# Editing a nanobody against Spirosoma VapC

The target is the ribonuclease VapC from Spirosoma, a member of a family of bacterial toxins that cut RNA. Its site was a mostly helical surface where L17, L18, I25, L28, V33, L56 and L60 lay among charged residues, including E53, K55 and D63.

Target sequence: MTNPSGLFVDTNALIRLLEGDELVITLLSDRLVYASVITEMEMQCKANQPTEERKLIKSLLNDCIIIELTPQVKLEAIKIRRTTRMKLMDSIVAASARFHGLPIVTGDNAFERVAHLDLILLPPR

Starting nanobody: QVQLQESGGGLVQAGGSLRLTCALSERINFLRAMGWFRQPPGKEREFVASLSWVDGSTHYTDSVKGRFTISRDNAENTLYLQMNSLKTEDTAVYYCAAAVGFPGIDEEDYNYWGQGTQVTVSS

The two are predicted to dock like this:
Amino acid sequence: MTNPSGLFVDTNALIRLLEGDELVITLLSDRLVYASVITEMEMQCKANQPTEERKLIKSLLNDCIIIELTPQVKLEAIKIRRTTRMKLMDSIVAASARFHGLPIVTGDNAFERVAHLDLILLPPR
Amino acid sequence: QVQLQESGGGLVQAGGSLRLTCALSERINFLRAMGWFRQPPGKEREFVASLSWVDGSTHYTDSVKGRFTISRDNAENTLYLQMNSLKTEDTAVYYCAAAVGFPGIDEEDYNYWGQGTQVTVSS
Repeated sequence: MTNPSGLFVDTNALIRLLEGDELVITLLSDRLVYASVITEMEMQCKANQPTEERKLIKSLLNDCIIIELTPQVKLEAIKIRRTTRMKLMDSIVAASARFHGLPIVTGDNAFERVAHLDLILLPPR
Repeated sequence: QVQLQESGGGLVQAGGSLRLTCALSERINFLRAMGWFRQPPGKEREFVASLSWVDGSTHYTDSVKGRFTISRDNAENTLYLQMNSLKTEDTAVYYCAAAVGFPGIDEEDYNYWGQGTQVTVSS
């Protein structure tokens, strides 16, 4: 069960947080932050990442609530993929947020195509 | 609203010691590091020391190495700067700062700041 006051973030939003983006820092400062298992994996898959950066990323992910790829999220992702033609990984991200009723914070306007998804679209840097 | 509150500043003779304290008013979401900066009279604010909230590692500017020690309490709500063997050059307003992104030695890496505490070292 998720906190109604929480925000869901995609991979790019978390990268912007690590890079000191003031808008993202302010937006997330007093909220529970949720992310997909896709984001958890994506942030840790970069080859040749310095050890200090890897520690910071693990610490960041530990501060997030990770939404697992449950049967319910999988069904939601299939629906989103079929109706929007989004890439499968993006459909899983959107499904994780929509199924749990969480607004998604993202810089990617492709999520605008997802019906009934509360969207907080970040301006370009 | 997160607030950082410095205390422990004052007047001390060269060769003396002071301990600065920085209290956090509340938990900082995604805290990665805290540090101390200082602004000498008529000069720009400069990095002094940092402590990683991730692995406890420390970094010091060259002019304070071996004399200053940054630390935190077990409850992780208080940051300290132990300043030994003080020199007149250490006279400055000292600021506590917190970073939620990649921490470094630049002011722009730090997102929360205290109001500062005056340290004056007399000869």

Residues are numbered sequentially along each chain, without an antibody numbering scheme. Every structure and binding change here was computed by a structure prediction model, and none was measured.

## I105T and D109Y

The first design changed the binder's I105 and D109, both in CDR3 and neither in steady contact with the target. Given these edits, it was expected to surpass the starting nanobody in binding.

T105 and Y109 made no steady contact either, so the interface did not explain the gain. Both edits were carried forward.

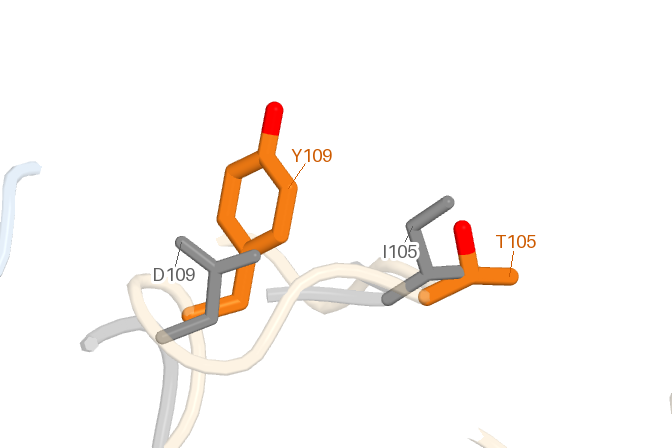
I105T and D109Y, with no target residue near enough to draw; close-ups show old side chains in gray, new ones in orange and target residues in blue. These views use one predicted model apiece and draw its polar contacts as dashes; the discussion ignores those that don't recur across predictions.

## F102R and D106G

In CDR3, the binder's F102 lay against the target's L18, E53 and L56 and formed a backbone-to-backbone hydrogen bond with L18. Binder D106 had no lasting contact. Predicted affinity went up, and both edits were kept.

R102 retained the backbone bond and the L56 contact while adding a salt bridge to E53. Arginine probably suited this spot because its long stem can rest on leucine while its charged tip reaches glutamate. G106 stayed clear of the target, though its share of the gain could not be separated.

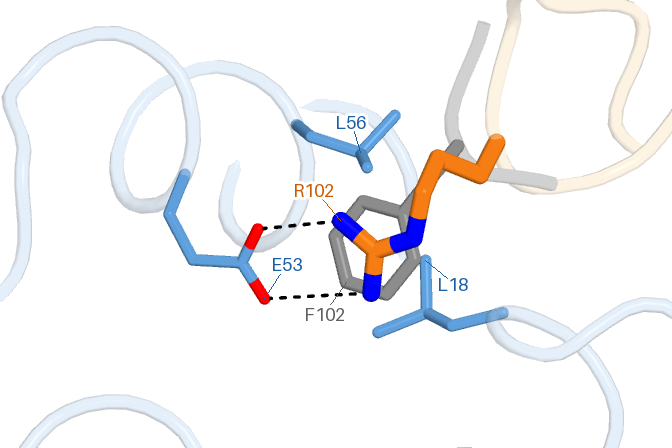
F102R beside the target's L18, E53 and L56.

## R102Q

This design put glutamine in place of the binder arginine that paired with the target's E53. Modelled binding fell below that of the best design so far.

Q102 still held the target's L18 backbone and touched L56, but the salt bridge was gone, suggesting that the positive charge had helped. Binder D55 also came near the like-charged target E52. R102 stayed.

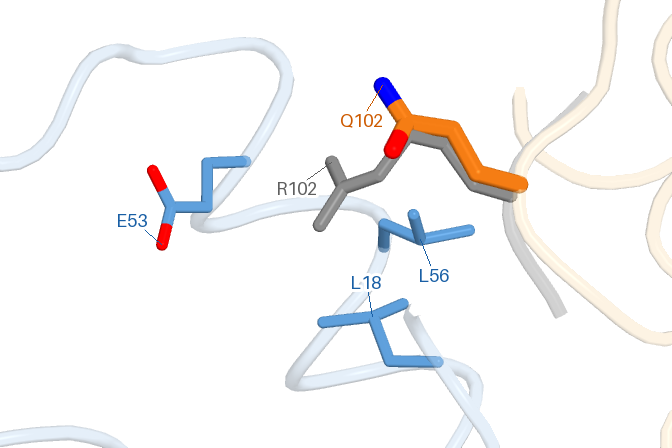
R102Q with target residues L18, E53 and L56.

## V54I

The binder's V54, in CDR2, rested against the target's K55 and S59. With isoleucine there, predicted affinity stayed about level.

I54 touched the target's L56 and S59, and binder D55 again approached target E52. The extra carbon seemed to trade one contact for another, and the edit was not kept.

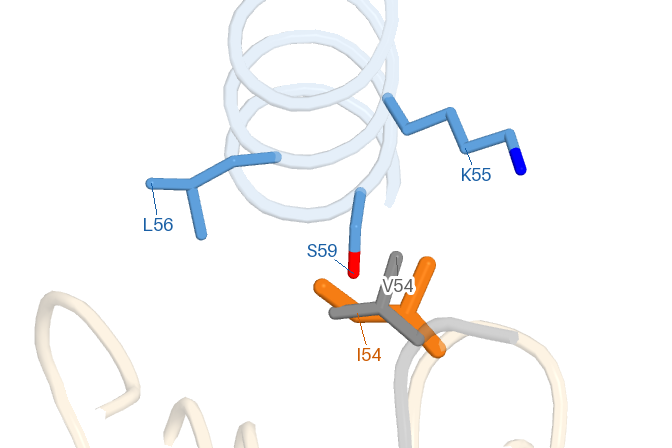
V54I with the target's K55, L56 and S59.

## A99N

The binder's A99, in CDR3, had no steady contact with VapC. The asparagine variant was predicted to roughly match the best design so far.

N99 made no steady contact either, but other binder residues shifted. Q1, N29 and F30 gained hydrogen bonds involving backbone atoms, while R32 left the target's S59 and R102 lost its bridge to E53. These changes may have cancelled out. A99 remained.

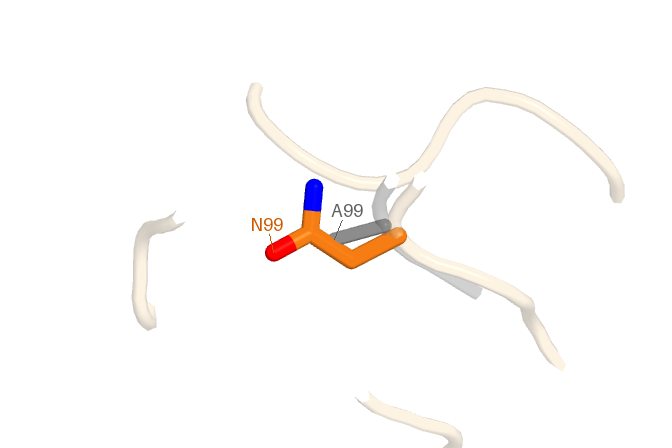
A99N, with no target residue close enough to draw.

## D55P and R102H

These edits replaced two salt-bridging binder residues: D55 in CDR2, paired with the target's K55, and R102, paired with its E53. The design was expected to fall far short of the best so far in binding.

It could not be placed on the target with confidence. Proline is uncharged and histidine mostly so, making the loss of both charge pairs a plausible cause, though proline may also have distorted CDR2. Neither edit was kept.

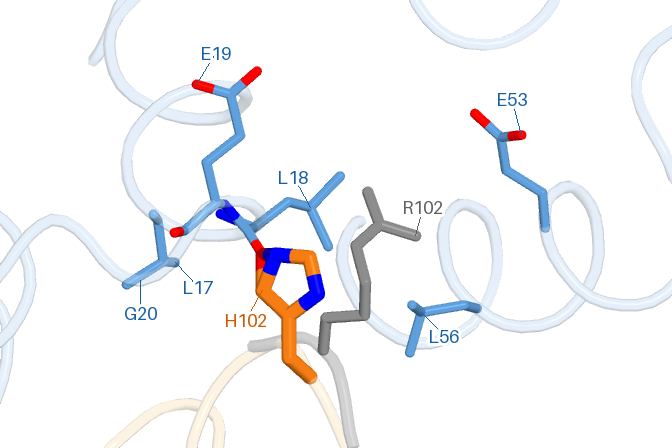
R102H near the target's L17, L18, E19, G20, E53 and L56.

## F30Y

The binder's F30, in CDR1, nestled among the target's L17, L28, V33, L60, D63 and C64. With tyrosine in its place, predicted affinity dropped sharply.

No reliable binding pose emerged. Tyrosine adds only a hydroxyl, so this largely hydrophobic pocket probably lacked the room or a hydrogen-bonding partner for it. F30 was retained.

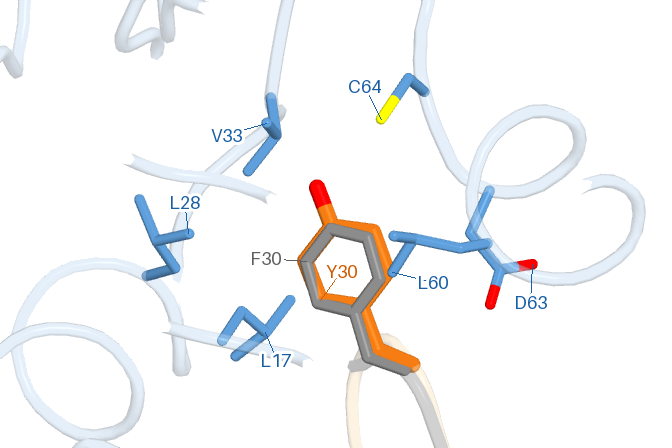
F30Y laid onto the earlier design's pose, among target residues L17, L28, V33, L60, D63 and C64.

## G101Q

The binder's G101, in CDR3, only grazed the target's L17, L18 and L56. When it became glutamine, modelled binding rose by a large margin.

Q101 reached the target's G20, in a loop. Binder V54 also gained contact with target L56, while binder P103 lost it. A long, flexible side chain apparently covered surface that glycine could not reach. This became the best design so far.

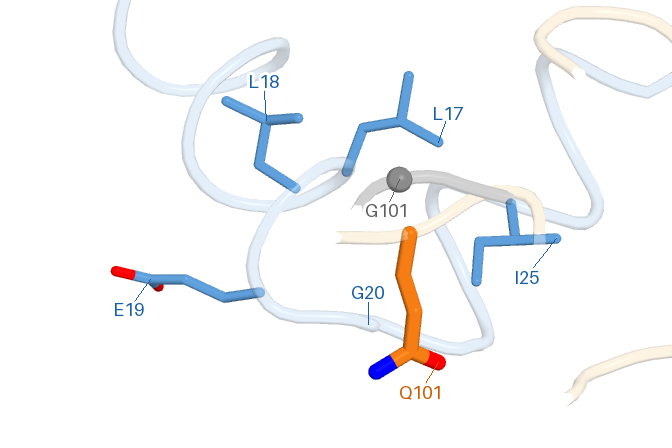
G101Q with the target's L17, L18, E19, G20 and I25.

## Q101T

Threonine next replaced the binder glutamine that lay against the target's G20. Relative to the best design so far, predicted affinity fell steeply.

T101 touched the target's L18 instead, and neighboring binder R102 lost its backbone bond to that residue. Threonine is short and branches close to the main chain, so it may have both missed G20 and crowded the backbone pairing. Q101 stayed.

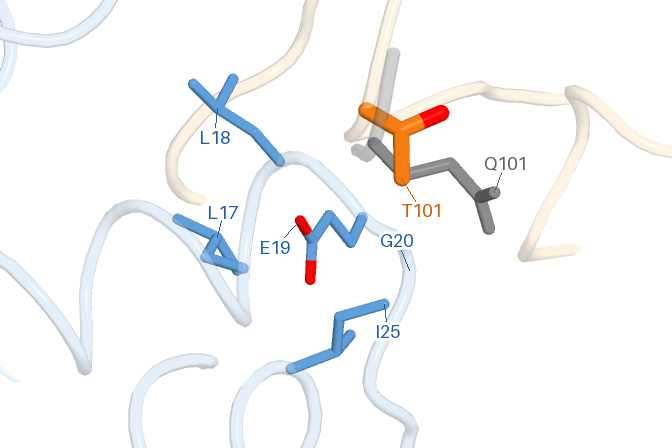
Q101T with the target's L17, L18, E19, G20 and I25.

## R102L and G104P

The binder's R102 engaged the target's L18, E53 and L56, while nearby G104 had no steady contact. With leucine and proline substituted, the best design so far was predicted to remain much the stronger binder.

The model found no convincing pose. Leucine cannot form a salt bridge, and proline forbids many backbone shapes open to glycine, so either could have been responsible. Both were dropped.

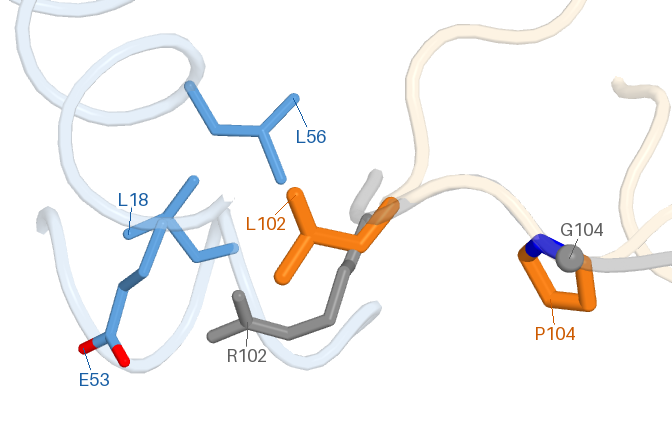
R102L and G104P, with target residues L18, E53 and L56.

## V54M and D55G

In CDR2, the binder's V54 now touched the target's K55, L56 and S59, and binder D55 formed a salt bridge with K55. The edited design was expected to bind less well than the best so far.

M54 kept the L56 and S59 contacts, but G55 had no steady partner. Letting go of the target's lysine was a likely cause, although the two edits were not separated. Neither was carried forward.

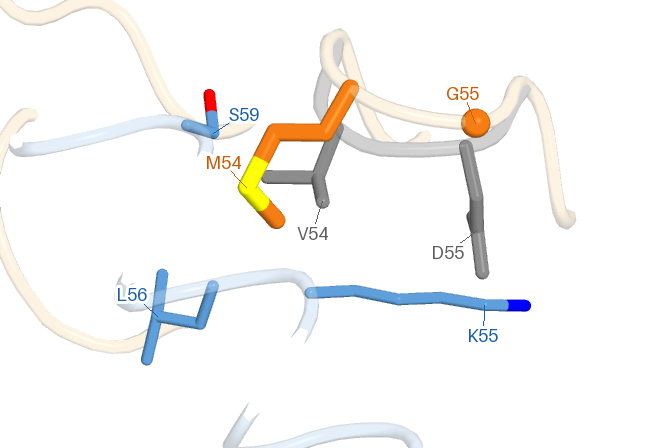
V54M and D55G beside the target's K55, L56 and S59.

## V54T and D55N

The same binder pair, which held the target's K55, L56 and S59, received similarly shaped residues: polar threonine and neutral asparagine. Predicted affinity went down a long way.

T54 merely brushed the target's S59, N55 made no lasting contact, and binder R102 lost its backbone bond to target L18. Shape alone seemed insufficient without valine's hydrophobicity and aspartate's charge. V54 and D55 remained.

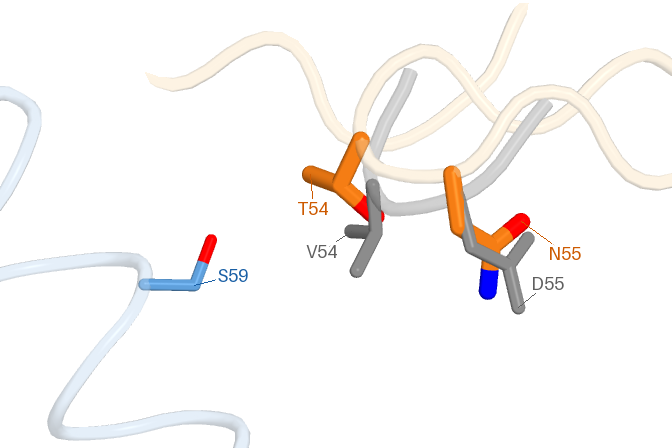
V54T and D55N near the target's S59, with the old binder laid onto the new pose.

## F30Q and R32I

Both edits fell in CDR1. The binder's F30 filled the pocket lined by the target's L17, L28, V33 and L60. Binder R32 lay along target L56 and S59, with a hydrogen bond to S59 and a salt bridge to D63. Computed binding weakened greatly.

The pose became uncertain. Each edit reversed the local chemistry, offering a polar amide to a greasy pocket and a hydrocarbon to polar partners. Either mismatch might have sufficed, and both edits were discarded.

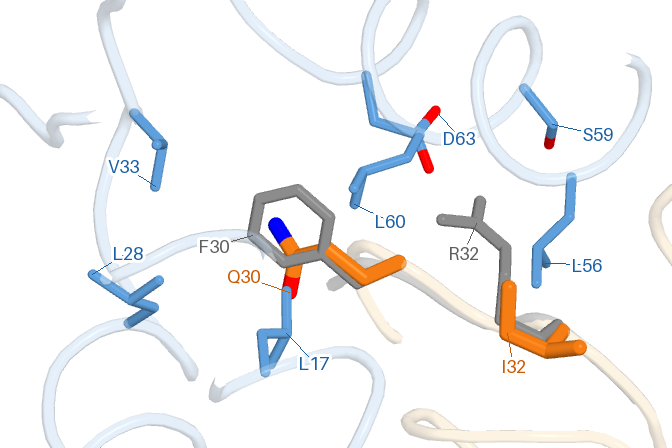
F30Q and R32I laid onto the earlier design's pose, with target residues L17, L28, V33, L56, S59, L60 and D63.

## R102I and Y112M

This design changed the binder's R102, partner of the target's E53, and Y112, a CDR3 residue that skimmed the target's I25 and S29. Its predicted affinity fell far below that of the best design so far.

I102 kept the backbone bond and pressed against the target's L18 and L56, but had no salt bridge. M112 made no steady contact, and binder V54 lost target L56. Hydrophobic contact seemed a poor substitute for charge, although Y112M may have contributed. Neither edit was kept.

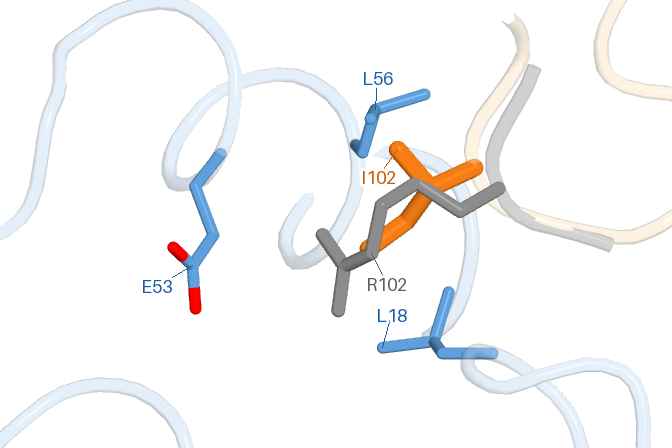
R102I with the target's L18, E53 and L56.

## V54R and V100L

Two binder valines changed: V54, against the target's K55, L56 and S59, and V100 in CDR3, against its I25. The design was predicted to be heavily outperformed by the best so far.

No dependable pose was found. Arginine would have put a bulky positive group beside the target's K55, but the larger leucine could also have disturbed the fit. Both valines stayed.

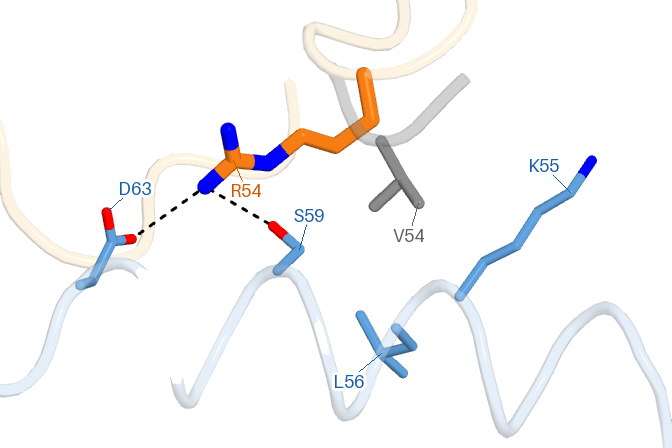
V54R near target residues K55, L56, S59 and D63.

## V100L and R102H

The binder's V100 touched the target's I25, and binder R102 held its L18, E53 and L56. Given leucine and histidine at these positions, the design was expected to bind far more weakly than the best so far.

L100 touched the target's I25 and S29, but H102 had no steady contact. CDR1 also rearranged, with binder R32 giving up target S59 and D63 for the backbone of L18. Losing the anchor at 102 may have let the nanobody shift, though neither edit was tested alone. Both were dropped.

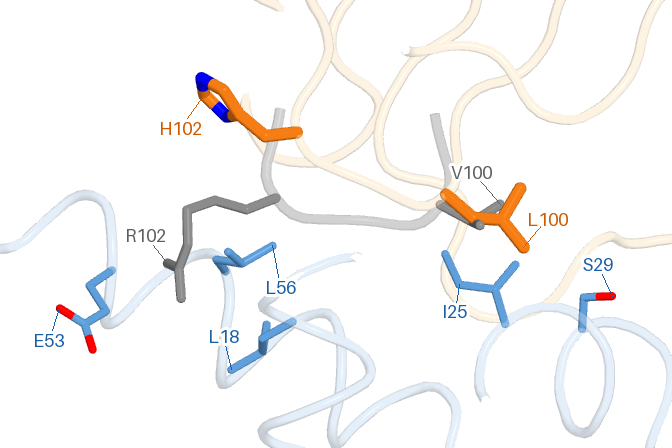
V100L and R102H with the target's L18, I25, S29, E53 and L56.

## The resulting nanobody

The best design overall carried G101Q, F102R, I105T, D106G and D109Y. It had a confidently modelled interface and was predicted to bind far better than the starting nanobody.

Final sequence: QVQLQESGGGLVQAGGSLRLTCALSERINFLRAMGWFRQPPGKEREFVASLSWVDGSTHYTDSVKGRFTISRDNAENTLYLQMNSLKTEDTAVYYCAAAVQRPGTGEEYYNYWGQGTQVTVSS

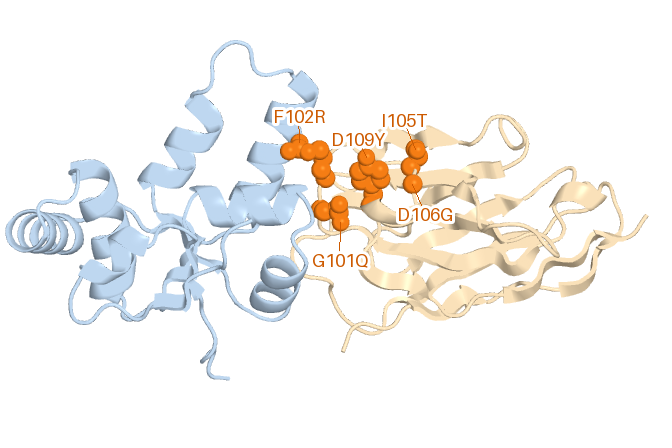
The whole final complex, with the target pale blue, the binder pale orange and side chains that differ from the start as orange spheres.

## What VapC wants from a binder

In CDR1, the predictions favored phenylalanine at binder position 30, filling the pocket around the target's L17, L28, V33 and L60. Beside it, binder N29 hydrogen-bonded to the backbone of target L28 and R31, and binder R32 paired with target D63, though neither was tested alone.

In CDR2, they favored a compact hydrophobic residue at 54, valine or isoleucine, and aspartate at 55 facing the target's K55. In CDR3, they favored valine at 100 against the target's I25, glutamine at 101 reaching G20, and arginine at 102, bonding to the backbone of L18 and pairing with E53.

The clearest things to avoid were tyrosine at binder position 30 and threonine at 101. Designs that replaced R102 or D55 also consistently lost predicted affinity, although most of them carried a second edit.